The target is the lichenan-specific phosphotransferase enzyme IIA component from Bacillota: MEEIIMNLILHSGEVRSYSMEAIQEAKRGNIEEARNLIEKADKELAESHKVQTSLIQNEAAGKKTEVSLLLVHAQDHLMTSMTVKDLAIEIIDIHEKIK

The starting antibody Fv, numbered sequentially along its heavy chain (HC) and light chain (LC), is: VH: QVQLVESGPALVKPTQTLTLTCSFSGFSFSSHEIIISWIRQPPGKALEWLALILEEDAKLYSSSLKTRLTISKDTSKSQVVLTMTNMDPVDTATYYCARNNRGPYQGFRPLELWGRGTLVTVSS VL: QPVLTQPPSASGTPGQRVTISCSGSSSLIDDDNLSWYQQVPGTAPKLLIYGKNKRPSGVPDRFSGSKSATSASLAISGLQSEDEADYYCAATKILGGQFAVFGGGTKLTVL

The predicted pose of the binder on its target:
């Protein structure tokens, strides 16, 4: 469980960092690099999503997972990082048009 | 100024429990998502990561040492404590605490700030 | 088990350029959490390079890093006698129950 929580927090942080860096590259006019950074964010998000999916599947199969506030906090990191990534994509699209 | 300082015994007998304290100043857990790690280095050998703790109290231990390690924190004192049970002469090393760098964008984690280290000798 | 491999030693003369290699799996090397540390004997390690070739404040620009899929390099240009130290690459990634994987270290001698 501790490793699961740590994986969720750290991978989600990397998603956010890549997304924010992608916005900066788009501001510089480097749209190709911005898209490459989003691809890296997608890879990190996929790792976190695998962990989340396995927990949901175990619960659906009747395997009880202990839920702690720390686990909820880790899920919040995942969900908010997904939102940042989605918005970063929209910001890149805007900068591509106004170049 | 920003720093980390390790404290604890210089000498421990085999089978005893080691307790190390990392005290930090110039920053706090509450200012950012801070990661504090413990790393050791046997004399003349490479660095080995031991454990880490986050502000949220999430913890991770080296898999080979997991059963012997406990990490905890006291946020109000700006301290992190490592306990290692059943010490053996092979555990003789300099023990460091270090802070992970969050970089200019959250999520990047180099070990940006290190304490001076404290030498722990395990001998009969 | 994840491993980063470094040559055990390197040498150069003052003013020269020296490179130190770090090899490993692409999951370790091609990660933006790969970093380089300098350790002067008897002192703690010090961060030199992180990310895609970023230097913390106070690290001279004669230190630089580069990466490919399975290899990373630390370059030291304008070599100085105070650069004589041990150099470690490290990846700070959760892999196989480890958070930080350190290379074995490279002892740099300045002739």
């Amino acid at each position: 469980m501790e490793e699961i929580i740590m994986n969720l927090i750290l991978h989600s942080g990397e998603v956010r960092s890549y997304s924010m860096e992608a916005i900066q590259e788009a501001k510089r006019g480097n749209i190709e690099e911005a898209r490459n950074l989003i691809e890296k964010a997608d890879k990190e998000l996929a790792e976190s999503h695998k962990v989340q999916t396995s927990l949901i599947q175990n619960e659906a199969a009747g395997k009880k997972t202990e839920v702690s506030l720390l686990l909820v906090h880790a899920q919040d990191h995942l969900m908010t990082s997904m939102t940042v990534k989605d918005l970063a994509i929209e910001i890149i699209d805007i900068h591509e048009k106004i170049k | 100024q920003v720093q980390l300082v390790e404290s604890g015994p210089a000498l421990v007998k085999p089978t005893q429990t080691l307790t190390l304290t990392c005290s930090f100043s110039g920053f706090s857990f509450s200012s950012h998502e801070i990661i504090i790690s413990w790393i050791r280095q046997p004399p003349g050998k490479a660095l080995e990561w031991l454990a880490l703790i986050l502000e949220e109290d999430a913890k991770l231990y080296s898999s080979s040492l997991k059963t012997r390690l406990t990490i905890s924190k006291d946020t109000s004192k700006s301290q992190v404590v490592l306990t290692m049970t059943n010490m053996d002469p092979v555990d003789t090393a300099t023990y460091y605490c270090a802070r992970n760098n969050r970089g200019p964008y959250q999520g990047f984690r180099p070990l940006e700030l290190w304490g001076r280290g404290t030498l722990v000798t395990v001998s009969s | 088990q994840p491993v980063l491999t470094q040559p055990p030693s390197a040498s150069g003369t003052p003013g020269q350029r020296v490179t130190i290699s770090c090899s490993g799996s692409s999951s370790l090397i091609d990660d933006d959490n790969l970093s380089w540390y300098q350790q002067v004997p008897g002192t703690a390690p010090k961060l030199l390079i992180y990310g895609k070739n970023k230097r913390p404040s106070g690290v001279p620009d004669r230190f630089s890093g580069s990466k490919s899929a399975t290899s990373a390099s630390l370059a030291i240009s304008g070599l100085q006698s105070e650069d004589e130290a041990d150099y470690y690459c490290a990846a700070t990634k959760i892999l196989g129950g480890q958070f930080a994987v350190f290379g074995g270290g490279t002892k740099l001698t300045v002739l």

All structures and binding outcomes here are computed predictions, with no affinity measurements behind them.

## Design 1

HC proline 104 to leucine and HC glycine 107 to proline, both in CDR-H3, give a variant predicted to perform better than the starting design. HC Leu104 forms a backbone hydrogen bond to target Arg16, where proline had no stable contact. HC Pro107 rests against target Ser17 and Tyr18; glycine only grazed Glu14 and Ser17. The loop may fit the helix more closely, though neither replacement is isolated. This design becomes the reference.

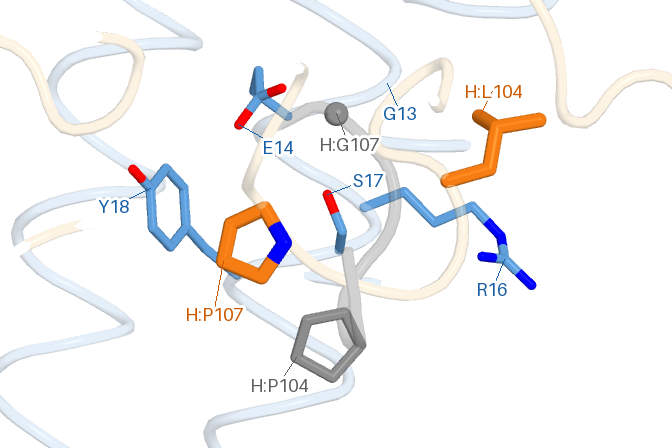
HC Leu104 and Pro107 near target Arg16, Ser17 and Tyr18, with old side chains gray (overlaid on the new pose), new ones orange and target residues blue. Throughout, dashed lines are the polar contacts of just the one model drawn; some don't hold up in repeat predictions, and the text doesn't count them.

## Design 2

Together, HC arginine 102 to lysine and LC aspartate 32 to asparagine probably impair binding. LC Asn32, in CDR-L1, keeps aspartate's contacts with target Tyr18 but, being neutral, loses the salt bridge to Lys40. HC Lys102 meets target Leu10, whereas arginine skimmed Ile9 and His77. Either replacement could be responsible, and neither is kept.

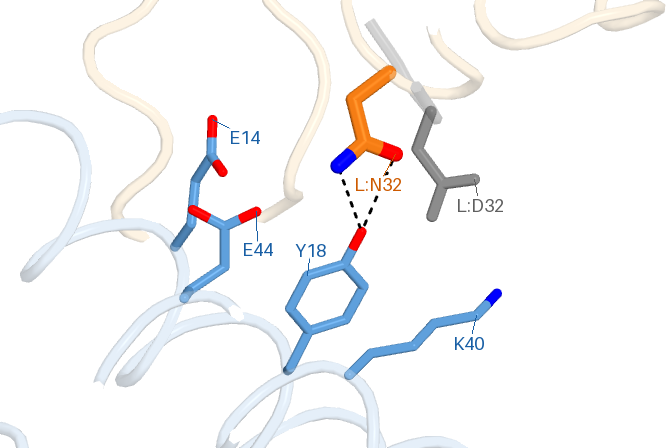
LC aspartate 32 to asparagine, near target Tyr18 and Lys40.

## Design 3

Combining HC lysine 59 to tyrosine, HC glycine 103 to serine and LC glycine 97 to phenylalanine likely disfavors complex formation strongly. No reliable pose emerges. In the reference, HC Gly103 hydrogen-bonds through its backbone to target Ser17, while the other two residues lie at the fringe. Replacing glycines may strain the loops, but the cause is unresolved.

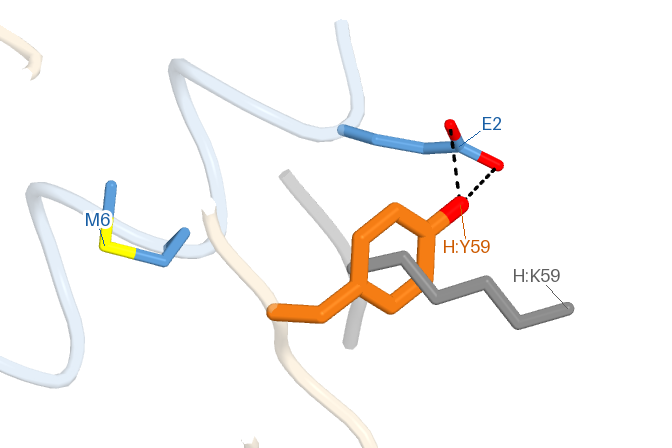
HC lysine 59 to tyrosine, with target Glu2 and Met6.

## Design 4

HC glutamine 106 to aspartate: probably a worse binder. Glutamine only brushed target Ser17. HC Asp106 gains a backbone hydrogen bond to it, but neighboring HC Pro107 loses its packing there, so the new bond may come at the expense of loop fit. Glutamine stays.

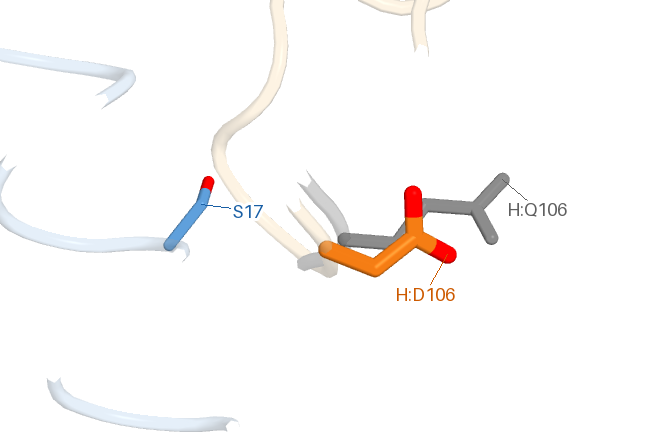
HC glutamine 106 to aspartate, beside target Ser17.

## Design 5

HC tyrosine 105 to arginine produces predicted binding about equivalent to the reference. Tyrosine lightly touched target Arg16 and Ser17, and arginine just reaches Ser17. Such loose contact may explain why the position tolerates a charge. The reference stands.

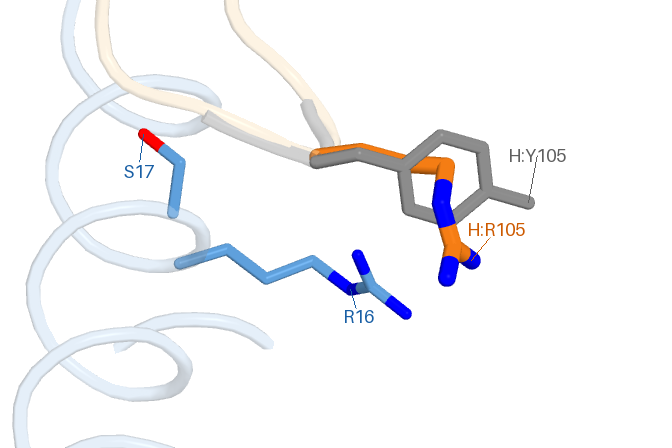
HC tyrosine 105 to arginine, near target Arg16 and Ser17.

## Design 6

The change of HC arginine 102 to leucine with LC phenylalanine 99 to isoleucine is predicted to hurt binding badly. HC Leu102 nestles against target Ile9 and Leu10, and LC Ile99 still meets Leu10. However, LC Ile94 loses target Glu3 and Met6, and HC Leu60 loses Glu3. The added hydrophobic contact may not offset this loosening. Both replacements are dropped.

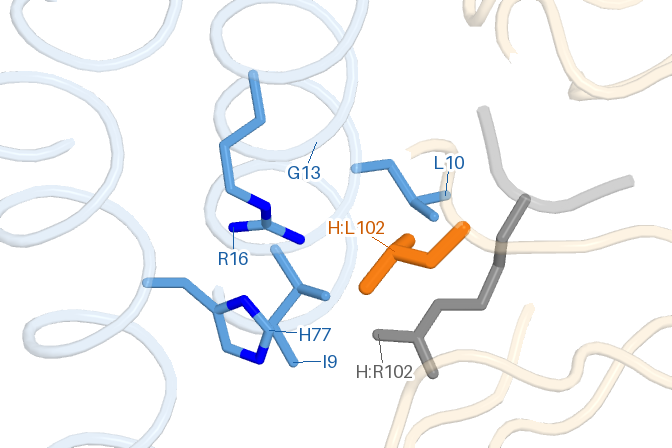
HC arginine 102 to leucine, near target Ile9, Leu10 and His77.

## Design 7

The HC alanine 58 to leucine variant is predicted to perform worse than the reference. This CDR-H2 residue keeps target Leu70 and now also reaches Ile5 and Met6, but HC Leu54 loses Ile9. The larger side chain may crowd its neighbor, so alanine remains.

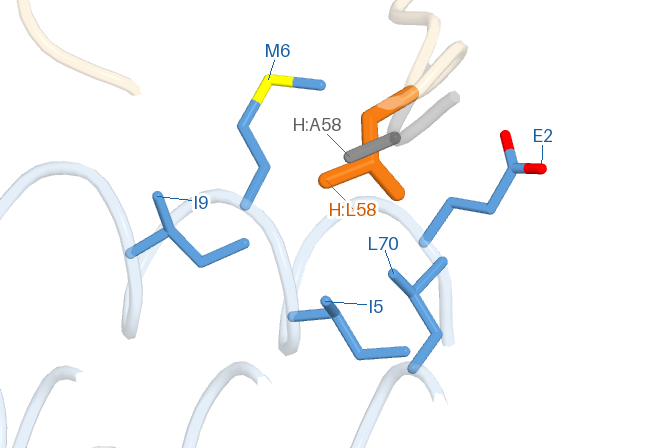
HC alanine 58 to leucine, among target Ile5, Met6, Ile9 and Leu70.

## Design 8

HC lysine 59 to phenylalanine with LC glycine 97 to tyrosine probably impairs binding severely. HC Phe59 lies against target Glu2, which lysine grazed. LC Tyr97, like glycine, scarcely reaches target Glu3, and LC Ile94 loses that residue. As in design 3, aromatics at both positions fare poorly, though the contacts do not explain so large a drop. Neither is kept.

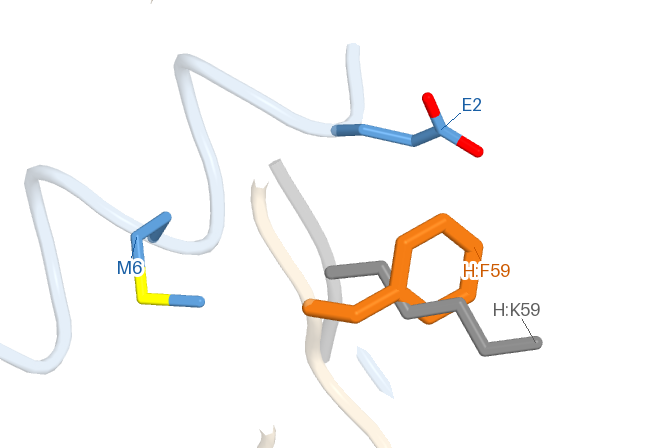
HC lysine 59 to phenylalanine, near target Glu2 and Met6.

## Design 9

Together, HC aspartate 57 to alanine, proline 107 to asparagine and phenylalanine 108 to valine likely disfavor complex formation heavily. The complex cannot be modelled with confidence. Of the original residues, only HC Pro107 had firm contacts, with target Ser17 and Tyr18. Its removal is a plausible but unproven cause. The reference holds.

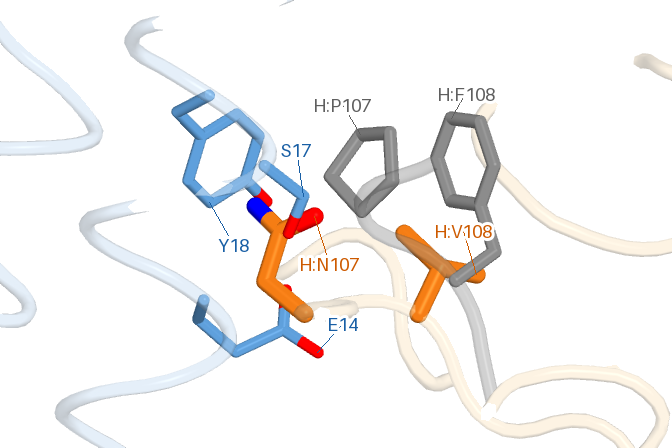
HC Asn107 and Val108, overlaid on the earlier pose near target Glu14, Ser17 and Tyr18.

## Design 10

HC leucine 104 to valine with LC aspartate 32 to tyrosine: probably a neutral change. HC Val104 trades the backbone hydrogen bond to target Arg16 for packing. LC Tyr32 gives up the Lys40 salt bridge and Tyr18 hydrogen bond, but spreads across target Tyr18, Leu37 and Lys40 and hydrogen-bonds to Glu33. The ring may compensate in a way asparagine could not. Neither replacement is adopted.

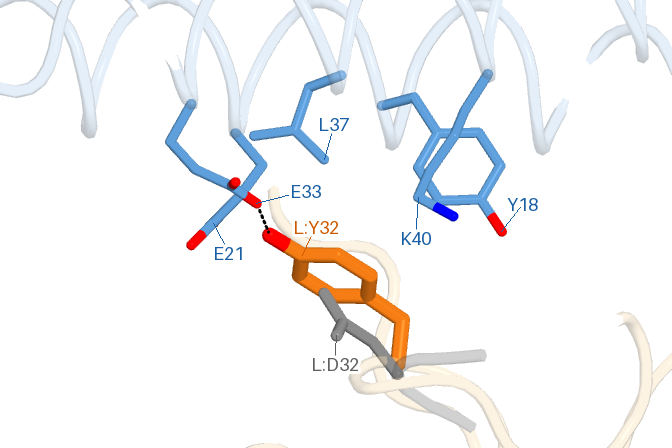
LC aspartate 32 to tyrosine near target Tyr18, Glu33, Leu37 and Lys40, with the old binder overlaid on the new pose.

## Design 11

HC leucine 52 to arginine with HC arginine 109 to lysine produces looser predicted binding. HC Lys109 keeps the salt bridge to target Glu14 but not the packing. HC Arg52 leaves target Met6 and only skims Leu10. The pose shifts, costing HC Leu54 its hold on target Met6 and Ile9, and HC Glu56 its hydrogen bond to His73. A charge may suit this hydrophobic patch poorly. Both are discarded.

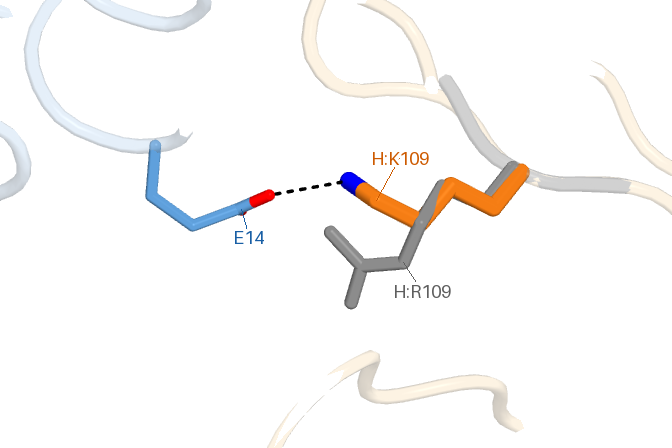
HC arginine 109 to lysine beside target Glu14, with the old binder overlaid on the new pose.

## Design 12

The combination of HC histidine 32 to aspartate, LC asparagine 33 to lysine and LC glutamine 98 to isoleucine is predicted to help binding. Where asparagine hardly met target Glu14, LC Lys33 forms a salt bridge and also hydrogen-bonds to Tyr18. The other two positions have no lasting target contact before or after. Elsewhere, HC Glu56 and Arg109 gain hydrogen bonds to target His77 and Ser17, respectively. The lysine is a plausible contributor but is not tested alone. All three enter the new reference.

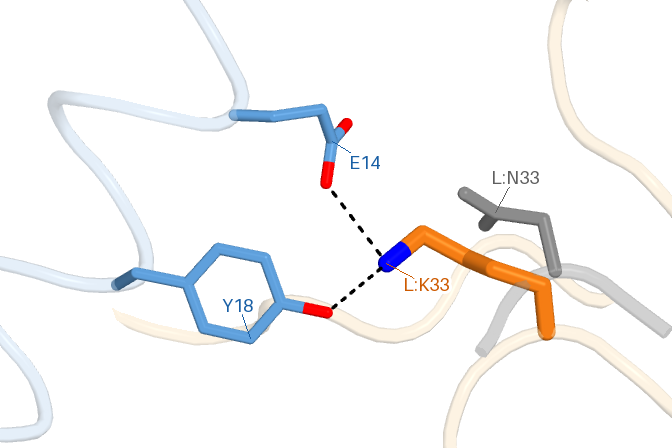
LC asparagine 33 to lysine, beside target Glu14 and Tyr18.

## Design 13

The variant with HC leucine 54 to asparagine and HC glutamine 106 to aspartate is predicted to perform far worse than the reference. It yields no dependable pose. HC Leu54 had covered target Met6, Ile9 and Leu10, a poor setting for a polar amide, and HC Asp106 was already unfavorable alone. Neither carries forward.

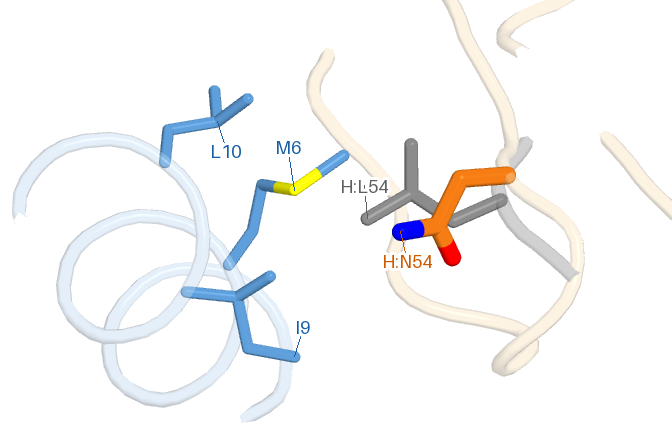
HC leucine 54 to asparagine, with target Met6, Ile9 and Leu10.

## Design 14

HC glutamate 56 to leucine probably impairs binding greatly. Leucine still leans on target His73 but cannot reproduce glutamate's hydrogen bonds to His73 and His77. These histidines appear to need a polar partner, and glutamate is retained.

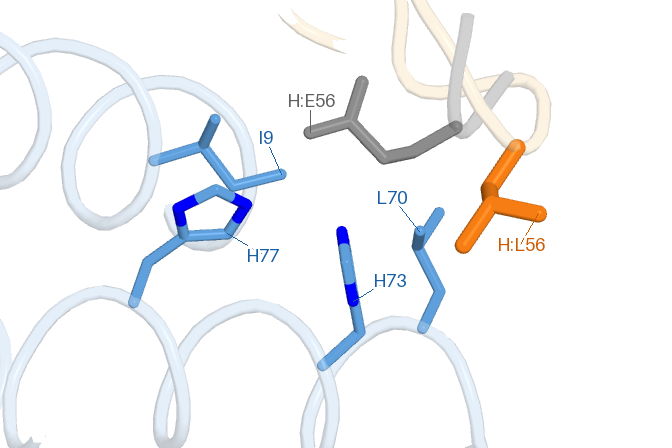
HC glutamate 56 to leucine, near target His73 and His77.

## Design 15

HC leucine 54 to asparagine, now alone, likely disfavors complex formation. Close packing with target Met6, Ile9 and Leu10 dwindles to glancing contact with Met6 and Ile9, and HC Leu60 also loses Met6. The patch seems to need a nonpolar partner, so leucine stays. The milder drop suggests that both replacements contributed in design 13.

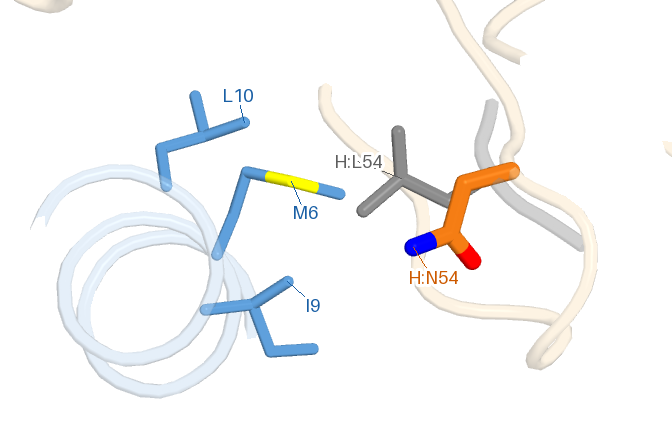
HC leucine 54 to asparagine alone, near target Met6, Ile9 and Leu10.

## Design 16

LC phenylalanine 99 to tryptophan: probably a better binder. Both CDR-L3 rings sit against target Leu10, and the larger indole may cover it more fully. LC Asp31 gains a salt bridge to target Lys40, while some packing with Met6, Met20 and Gln24 is lost, so the contacts explain the gain only partly. This design becomes the reference.

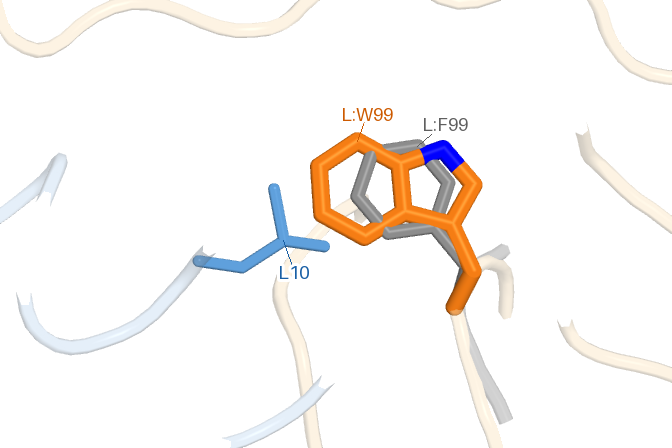
LC phenylalanine 99 to tryptophan, beside target Leu10.

## What the predictions favor

Design 16 is best overall, with a confidently modelled interface and far better predicted binding than the start. It carries HC Asp32, Leu104 and Pro107, and LC Lys33, Ile98 and Trp99: VH: QVQLVESGPALVKPTQTLTLTCSFSGFSFSSDEIIISWIRQPPGKALEWLALILEEDAKLYSSSLKTRLTISKDTSKSQVVLTMTNMDPVDTATYYCARNNRGLYQPFRPLELWGRGTLVTVSS VL: QPVLTQPPSASGTPGQRVTISCSGSSSLIDDDKLSWYQQVPGTAPKLLIYGKNKRPSGVPDRFSGSKSATSASLAISGLQSEDEADYYCAATKILGGIWAVFGGGTKLTVL

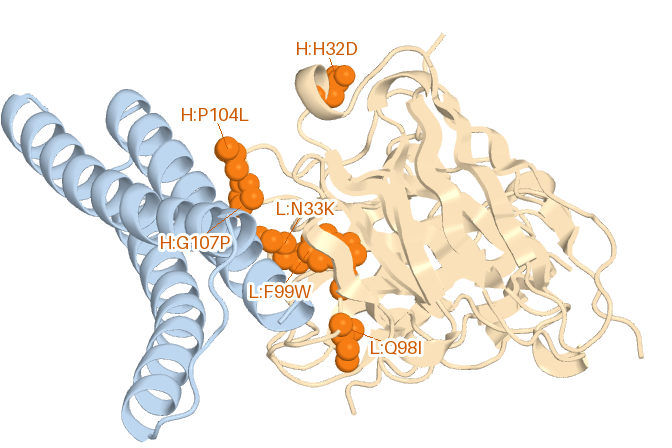
The final complex, target pale blue and binder pale orange, with side chains that differ from the start as orange spheres.

The predictions favor nonpolar cover for target Met6 and Leu10, supplied by HC Leu52, Leu54 and Leu60, LC Ile94 and a large aromatic at LC 99. Around this patch they favor polar partners: HC Glu56 for target His73, positive HC Arg109 and LC Lys33 for Glu14, and acidic LC Asp31 and Asp32 for Lys40, although tyrosine may also serve at LC 32. HC Gly103, Leu104 and Pro107 fit CDR-H3 along the target helix from Arg16 to Glu21.

Single replacements argue against a polar residue at HC 54, a nonpolar one at HC 56, added bulk at HC 58 and aspartate at HC 106. Combined replacements more tentatively warn against aromatics at HC 59 and LC 97, a charge at HC 52, and replacing HC Arg102 or Pro107. Across the interface, the predictions tend to favor new contacts that leave the neighboring packing in place.